# Side-chain swaps in a nanobody against a Rhodobacterales coiled-coil protein

The target is a coiled coil domain-containing protein from Rhodobacterales.

Target sequence, possibly a single domain of the protein: MSERDAYIQKAKAQLDQWNAEIDKLEARAREASADGELAYRETLHDLRGKRDALEQRIEDTHKSGEAAWSDMRAGMDAAWKNLSEALEKAQSRFG

Starting nanobody, numbered sequentially rather than by an antibody scheme: EVQLVESGGGLVQPGGSLRLSCAASGYSLSLYPMGWYRQAPGKGREFVAAIKFDGSTEYADSVKGRFTISRDNSKNTVYLQMNSLRAEDTAVYYCAAIFGVTDEVLYWGQGTQVTVSS

Every structure and binding outcome described here was computed, not measured.

## 1. Ser30Pro and Phe99Val

The starting nanobody was the first parent, meaning the best design so far. Its Ser30, in CDR1, hydrogen-bonded to the target's Glu21 and, through its backbone, to Gln17. Phe99, in CDR3, rested against the target's Gln14 and Trp80.

With proline and valine in their places, the design was predicted to bind far worse, and it could not be placed reliably on the target. Proline has neither a hydroxyl nor a backbone NH, and valine has less reach than phenylalanine, so either swap could have been responsible.

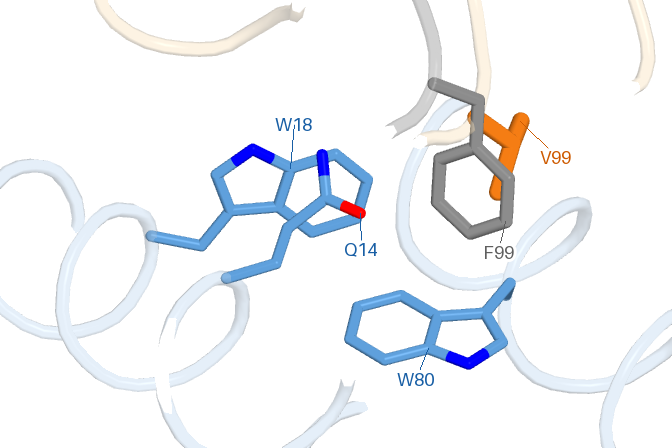
Phe99Val near the target's Gln14, Trp18 and Trp80, with the old side chain in gray, the new one in orange and target residues in blue. Here and below, any dashes link polar atoms that lie close in one sampled model; only those that persist from model to model count as bonds in the text.

## 2. Ser30Arg and Phe99Tyr

Arginine replaced the serine that bonded to the target's Gln17 and Glu21, while the ring beside the target's Gln14 and Trp80 acquired a hydroxyl.

These swaps were expected to hurt badly, and the binding geometry became uncertain. Arginine could in principle pair with Glu21, but it may have been too long for a site that accommodated serine. Tyrosine may also have pushed a polar group into hydrophobic surroundings.

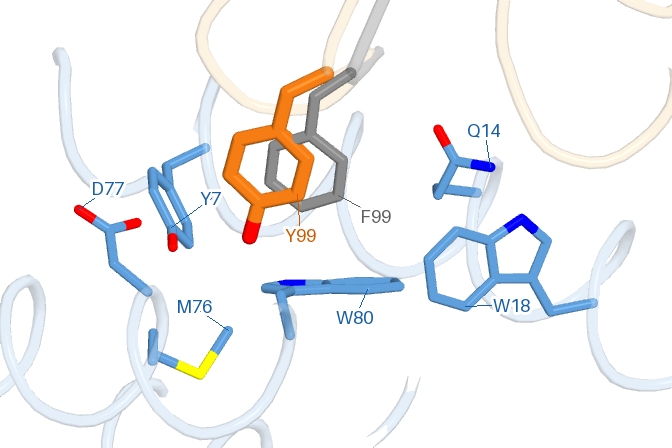
Phe99Tyr with the target's Gln14, Trp18, Met76, Asp77 and Trp80.

## 3. Phe53Val and Tyr107Leu

Both swaps exchanged an aromatic residue for an aliphatic one. Phe53, in CDR2, lay against the target's Gln14 and Gln17. Tyr107, in CDR3, both touched and hydrogen-bonded to the target's Glu88.

The pair was predicted to be strongly deleterious, leaving no dependable model of the complex. Valine probably covered the glutamines less well than a flat ring, and leucine cannot make a side-chain hydrogen bond.

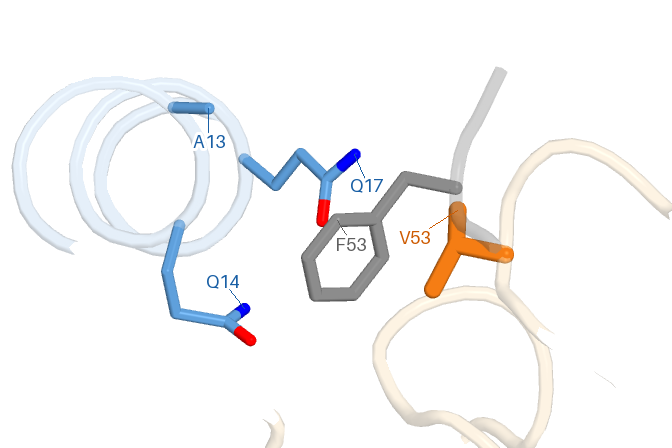
Phe53Val beside the target's Ala13, Gln14 and Gln17.

## 4. Pro33Gly and Asp103Phe

Pro33, in CDR1, only grazed the target's Gln14, whereas Asp103, in CDR3, formed a salt bridge with the target's Lys10.

Changing them to glycine and phenylalanine gave a design predicted to bind far worse, with no trustworthy placement. The charge that paired with Lys10 was gone, and glycine may have loosened a loop that proline had held rigid.

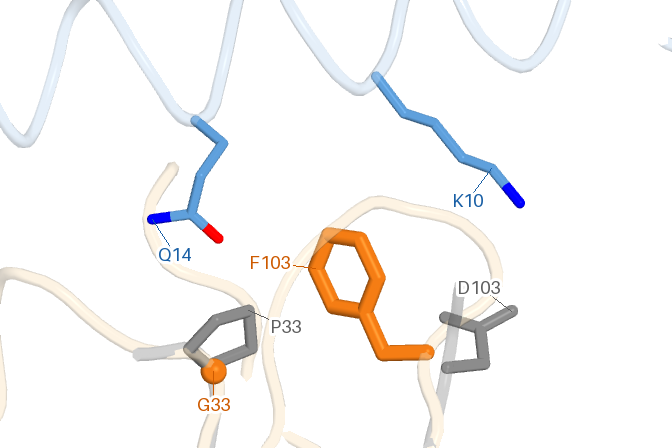
Asp103Phe and Pro33Gly laid onto the parent's pose, with the target's Lys10 and Gln14.

## 5. Phe99Arg and Leu106Gln

This design made two CDR3 positions polar. Phe99 had contacted the target's Gln14 and Trp80, and Leu106 had no consistent partner on the target.

The swaps were expected to hurt. Arg99 merely brushed the target's Gln14 and Lys81, Gln106 made only faint contact with the target's Ser84, and the nanobody's Val101 lost its contact with Gln14. A charged group was probably a poor substitute for a hydrophobic one beside Trp80, although Gln106 may have contributed.

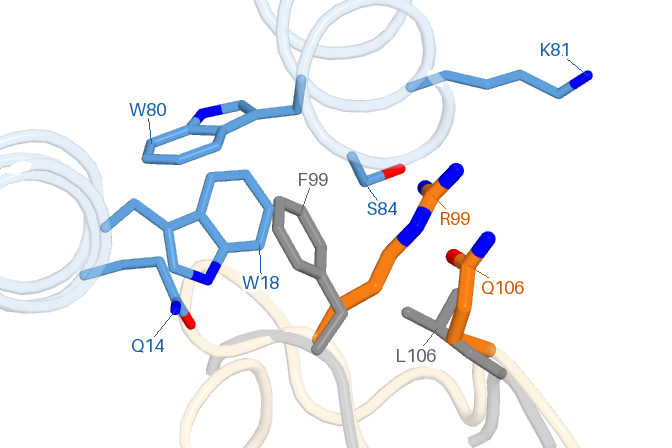
Phe99Arg and Leu106Gln among the target's Gln14, Trp18, Trp80, Lys81 and Ser84.

## 6. Tyr32Leu and Phe99Tyr

Tyr32, in CDR1, sat against the target's Trp18 and Glu88 and hydrogen-bonded to the latter. It became leucine, while Phe99, next to the target's Gln14 and Trp80, again became tyrosine.

Predicted binding was far worse, and the model settled on no convincing arrangement. Leucine could not supply the side-chain bond to Glu88. Tyr99 had now appeared in two poor designs, which cast suspicion on it without isolating its effect.

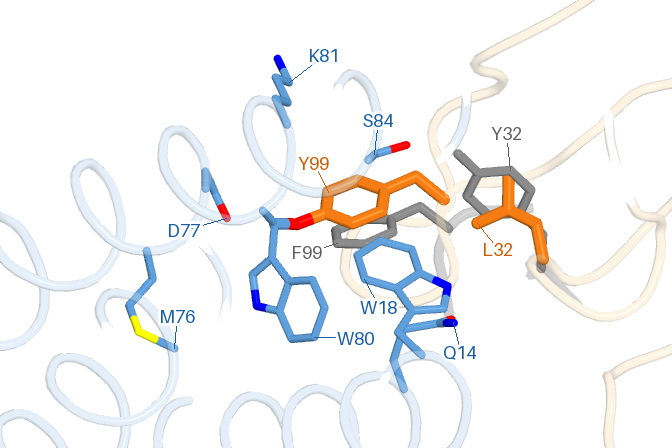
Phe99Tyr and Tyr32Leu with the target's Gln14, Trp18, Trp80, Lys81 and Ser84.

## 7. Gly100Phe and Thr102Leu

Two small CDR3 residues became larger and more hydrophobic. Gly100 had made a backbone hydrogen bond to the target's Gln14, and Thr102 had only skimmed the target's Tyr7 and Arg73.

This design was predicted to bind better and became the parent. Phe100 leaned on the target's Lys10, and Leu102 nestled against the target's Asp77, Trp80 and Lys81. Elsewhere in the nanobody, Tyr32 gained a hydrogen bond to the target's Ser84, Phe99 came into contact with that serine, and Glu104 formed a salt bridge with Lys81.

Lysine's hydrocarbon stem and tryptophan's ring both offer nonpolar surface, which the larger side chains probably helped to bury. The benefit could not be assigned to either swap alone.

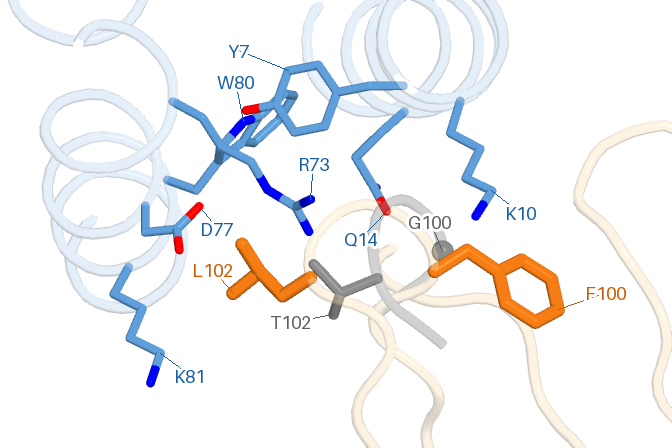
Thr102Leu and Gly100Phe with the target's Tyr7, Lys10, Gln14, Asp77, Trp80 and Lys81.

## 8. Leu31Glu and Phe99Glu

In the new parent, CDR1's Leu31 touched the target's Glu21, Leu87, Glu88 and Gln91, and its backbone bonded to Gln14 and Trp18. Phe99 lay among the target's Gln14, Trp18, Trp80 and Ser84.

Glutamate at both positions was predicted to be highly deleterious, and no reliable complex emerged. Glu31 would likely be repelled by the target's nearby glutamates, while Glu99 would have to shed water to sit by the tryptophans.

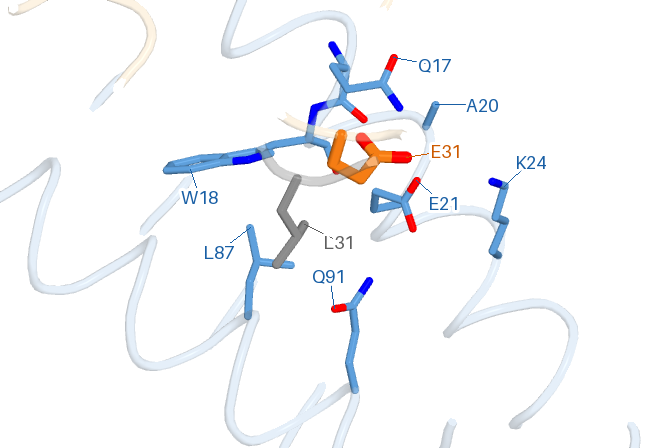
Leu31Glu laid onto the parent's pose, near the target's Trp18, Glu21, Leu87 and Gln91.

## 9. Phe53Leu and Phe99Ile

Leucine replaced the ring covering the target's Gln14 and Gln17. Isoleucine replaced the one contacting the target's Gln14, Trp18, Trp80 and Ser84.

The design was predicted to bind far worse, with its position on the target unresolved. Both sites stayed hydrophobic, so shape probably mattered. Leucine lacks a flat face, and isoleucine, like valine, branches close to the backbone.

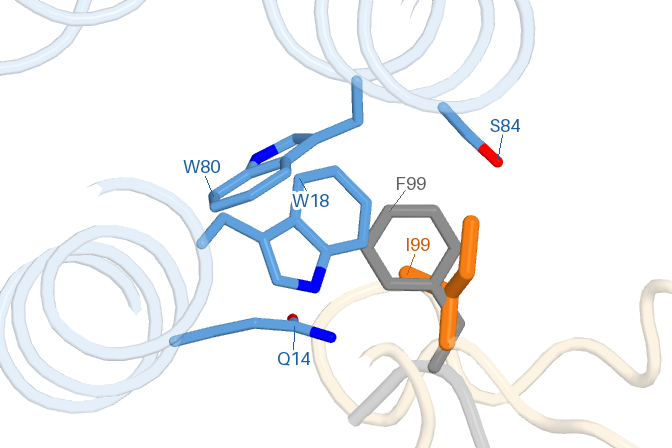
Phe99Ile among the target's Gln14, Trp18, Trp80 and Ser84.

## 10. Phe53Ile and Val101Phe

Phe53, against the target's Gln14 and Gln17, became isoleucine. Val101, a CDR3 residue surrounded by the target's Tyr7, Lys10, Gln14 and Trp80, became phenylalanine.

Together they were expected to hurt severely, and the modelled placement was unreliable. Position 53 again lacked its ring, and phenylalanine may have overfilled the space that held valine.

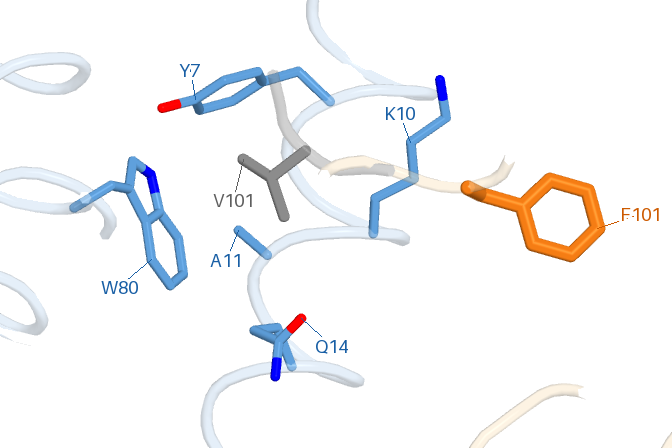
Val101Phe laid onto the parent's pose, amid the target's Tyr7, Lys10, Ala11, Gln14 and Trp80.

## 11. Phe53Leu and Asp103Tyr

This design put leucine in place of the ring on the target's Gln14 and Gln17, and tyrosine in place of the aspartate paired with the target's Lys10.

It was predicted to bind far worse and had no well-defined binding mode. As in design 4, a neutral aromatic at 103 could not form the salt bridge, but the missing ring at 53 was an equally plausible cause.

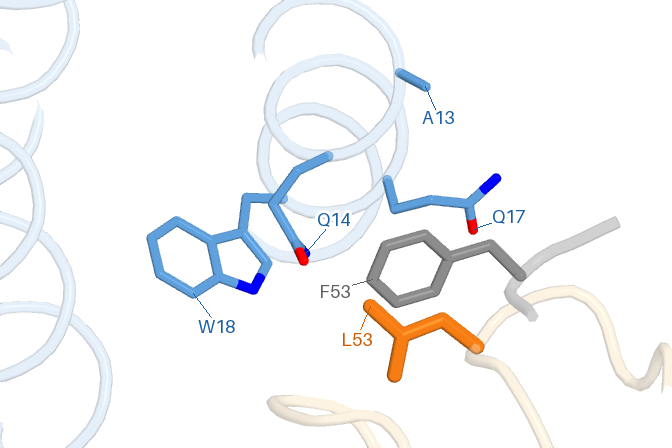
Phe53Leu next to the target's Ala13, Gln14, Gln17 and Trp18.

## 12. Ser30Thr and Leu102Ile

Ser30, bonded to the target's Gln17 and Glu21, became threonine. Leu102, in contact with the target's Asp77, Trp80 and Lys81, became isoleucine.

The swaps were predicted to be roughly neutral, and the parent was retained. Both new residues reproduced the old contacts, probably because threonine kept a hydroxyl on a short side chain and isoleucine kept a similar hydrophobic bulk.

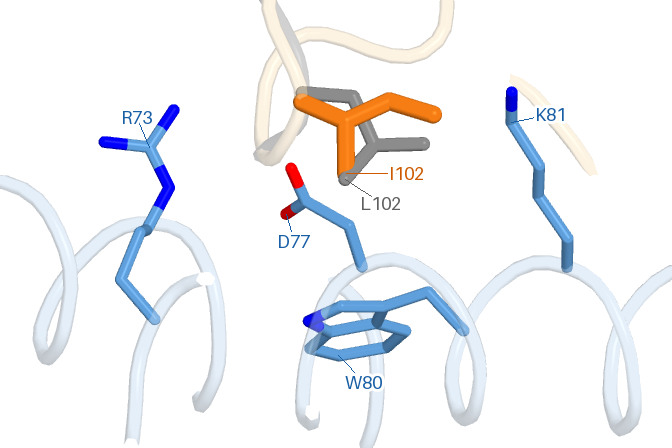
Leu102Ile with the target's Arg73, Asp77, Trp80 and Lys81.

## 13. Phe53Trp and Phe99Leu

The ring against the target's Gln14 and Gln17 was enlarged to tryptophan. The ring among the target's Gln14, Trp18, Trp80 and Ser84 was reduced to leucine.

This combination was predicted to be beneficial, and it became the parent. Trp53 still covered both glutamines, while Leu99 contacted only Trp18. The nanobody's Val2 gained contact with the target's Glu88, and Phe100 gained a backbone hydrogen bond to the target's Lys10. Tyr32 exchanged its hydrogen bond to Ser84 for simple contact, Leu31 lost its backbone bond to Gln14, and Leu102 lost touch with the target's Lys81.

These mixed changes did not clearly explain the gain. Tryptophan may have offered the glutamines a broader face. Leucine, which is nonpolar and branches farther from the backbone than valine or isoleucine, may have fitted where they did not.

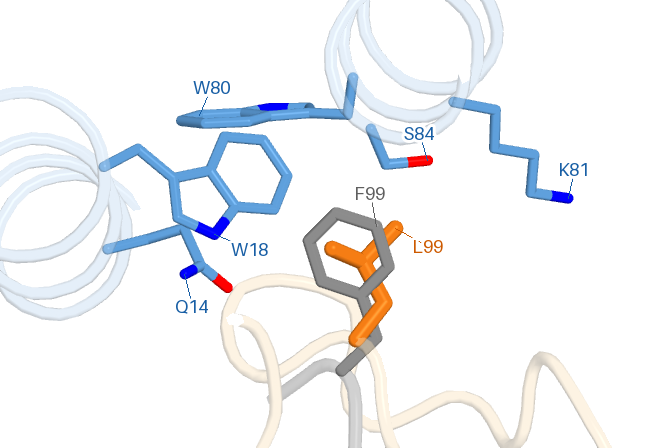
Phe99Leu with the target's Gln14, Trp18, Trp80, Lys81 and Ser84.

## 14. Ser30Tyr and Trp53Asn

Tyrosine replaced the serine bonded to the target's Gln17 and Glu21, and asparagine replaced the tryptophan over the target's Gln14 and Gln17.

A large loss of binding was predicted, and the nanobody could not be positioned with confidence. Tyrosine holds its hydroxyl much farther out than serine or threonine does, and asparagine probably left much of the glutamine surface uncovered.

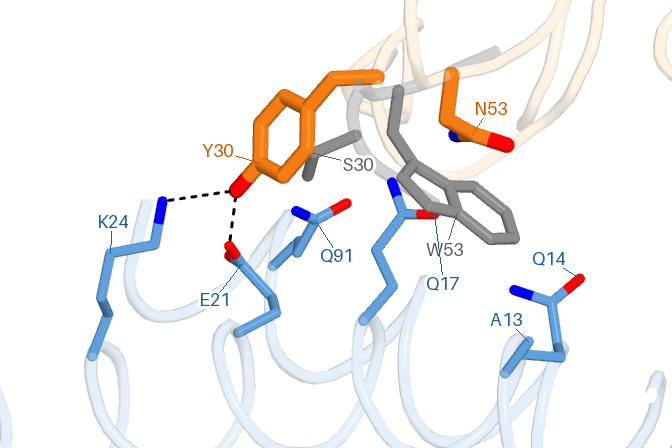
Ser30Tyr and Trp53Asn near the target's Gln14, Gln17, Glu21 and Lys24.

## 15. Trp53Phe and Phe100Tyr

Trp53, on the target's Gln14 and Gln17, reverted to phenylalanine. Phe100, which lay against the target's Lys10 and Gln14 and made backbone hydrogen bonds to both, became tyrosine.

The design was predicted to bind worse. Phe53 still reached both glutamines. Tyr100 kept its contact with Lys10 and its backbone bond to Gln14, but lost the bond to Lys10. Neither it nor the nanobody's Val101 rested on Gln14 any longer. The added hydroxyl may have shifted CDR3, though the smaller ring at 53 could also account for the decline.

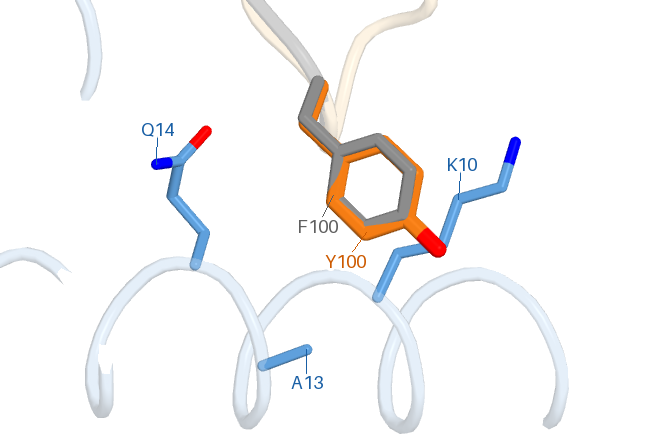
Phe100Tyr beside the target's Lys10, Ala13 and Gln14.

## 16. Phe100Thr and Leu102Pro

Phe100, engaged with the target's Lys10 and Gln14, became threonine. Leu102, which touched the target's Asp77, became proline.

These swaps were expected to hurt greatly, and they yielded no credible complex. Threonine offered much less surface than the ring, and proline may have distorted CDR3.

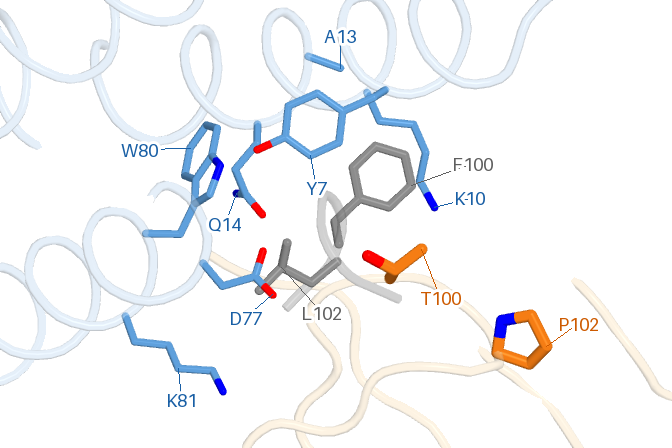
Phe100Thr and Leu102Pro laid onto the parent's pose, with the target's Lys10, Gln14, Asp77 and Trp80.

## What the predictions favor for this target

The best design overall was design 13, carrying Phe53Trp, Phe99Leu, Gly100Phe and Thr102Leu. It was predicted to bind far better than the starting nanobody, with a confidently modelled interface on the target's helices.

Final sequence: EVQLVESGGGLVQPGGSLRLSCAASGYSLSLYPMGWYRQAPGKGREFVAAIKWDGSTEYADSVKGRFTISRDNSKNTVYLQMNSLRAEDTAVYYCAAILFVLDEVLYWGQGTQVTVSS

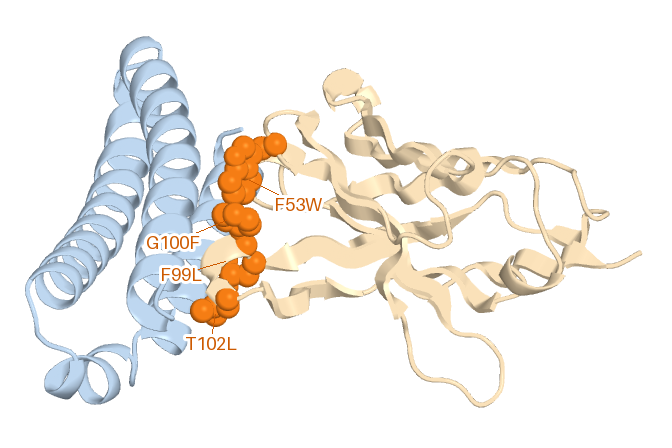
The final complex, with the target in pale blue, the nanobody in pale orange and side chains that differ from the start as orange spheres.

Because swaps always came in pairs, each single-position preference is an inference. In CDR3, the predictions favored a hydrophobic stretch: Leu99 against the target's Trp18, Phe100 over Lys10 and Gln14, a compact Val101 by Tyr7, Ala11 and Trp80, and leucine or isoleucine at 102 near Asp77. In CDR2, they favored a broad aromatic face at 53 across the target's Gln14 and Gln17, with tryptophan in the best design.

Polar contacts flanked these residues. The predictions favored serine or threonine at 30 for the target's Glu21, and keeping Leu31 near the target's Leu87 and the nanobody's Tyr32 and Tyr107 bonded to Glu88. The final model also had the backbone of the nanobody's Ser28 bonded to the target's Gln91, and its Glu104 paired with Lys81. Asp103 seemed worth keeping, although its salt bridge to the target's Lys10 was absent from that model.

The predictions argued against a non-aromatic residue at 53, proline or a bulky residue at 30, and charge, tyrosine or branching near the backbone at 99. They also disfavored designs with glutamate at 31, tyrosine or threonine at 100, a ring at 101 or 103, or proline at 102.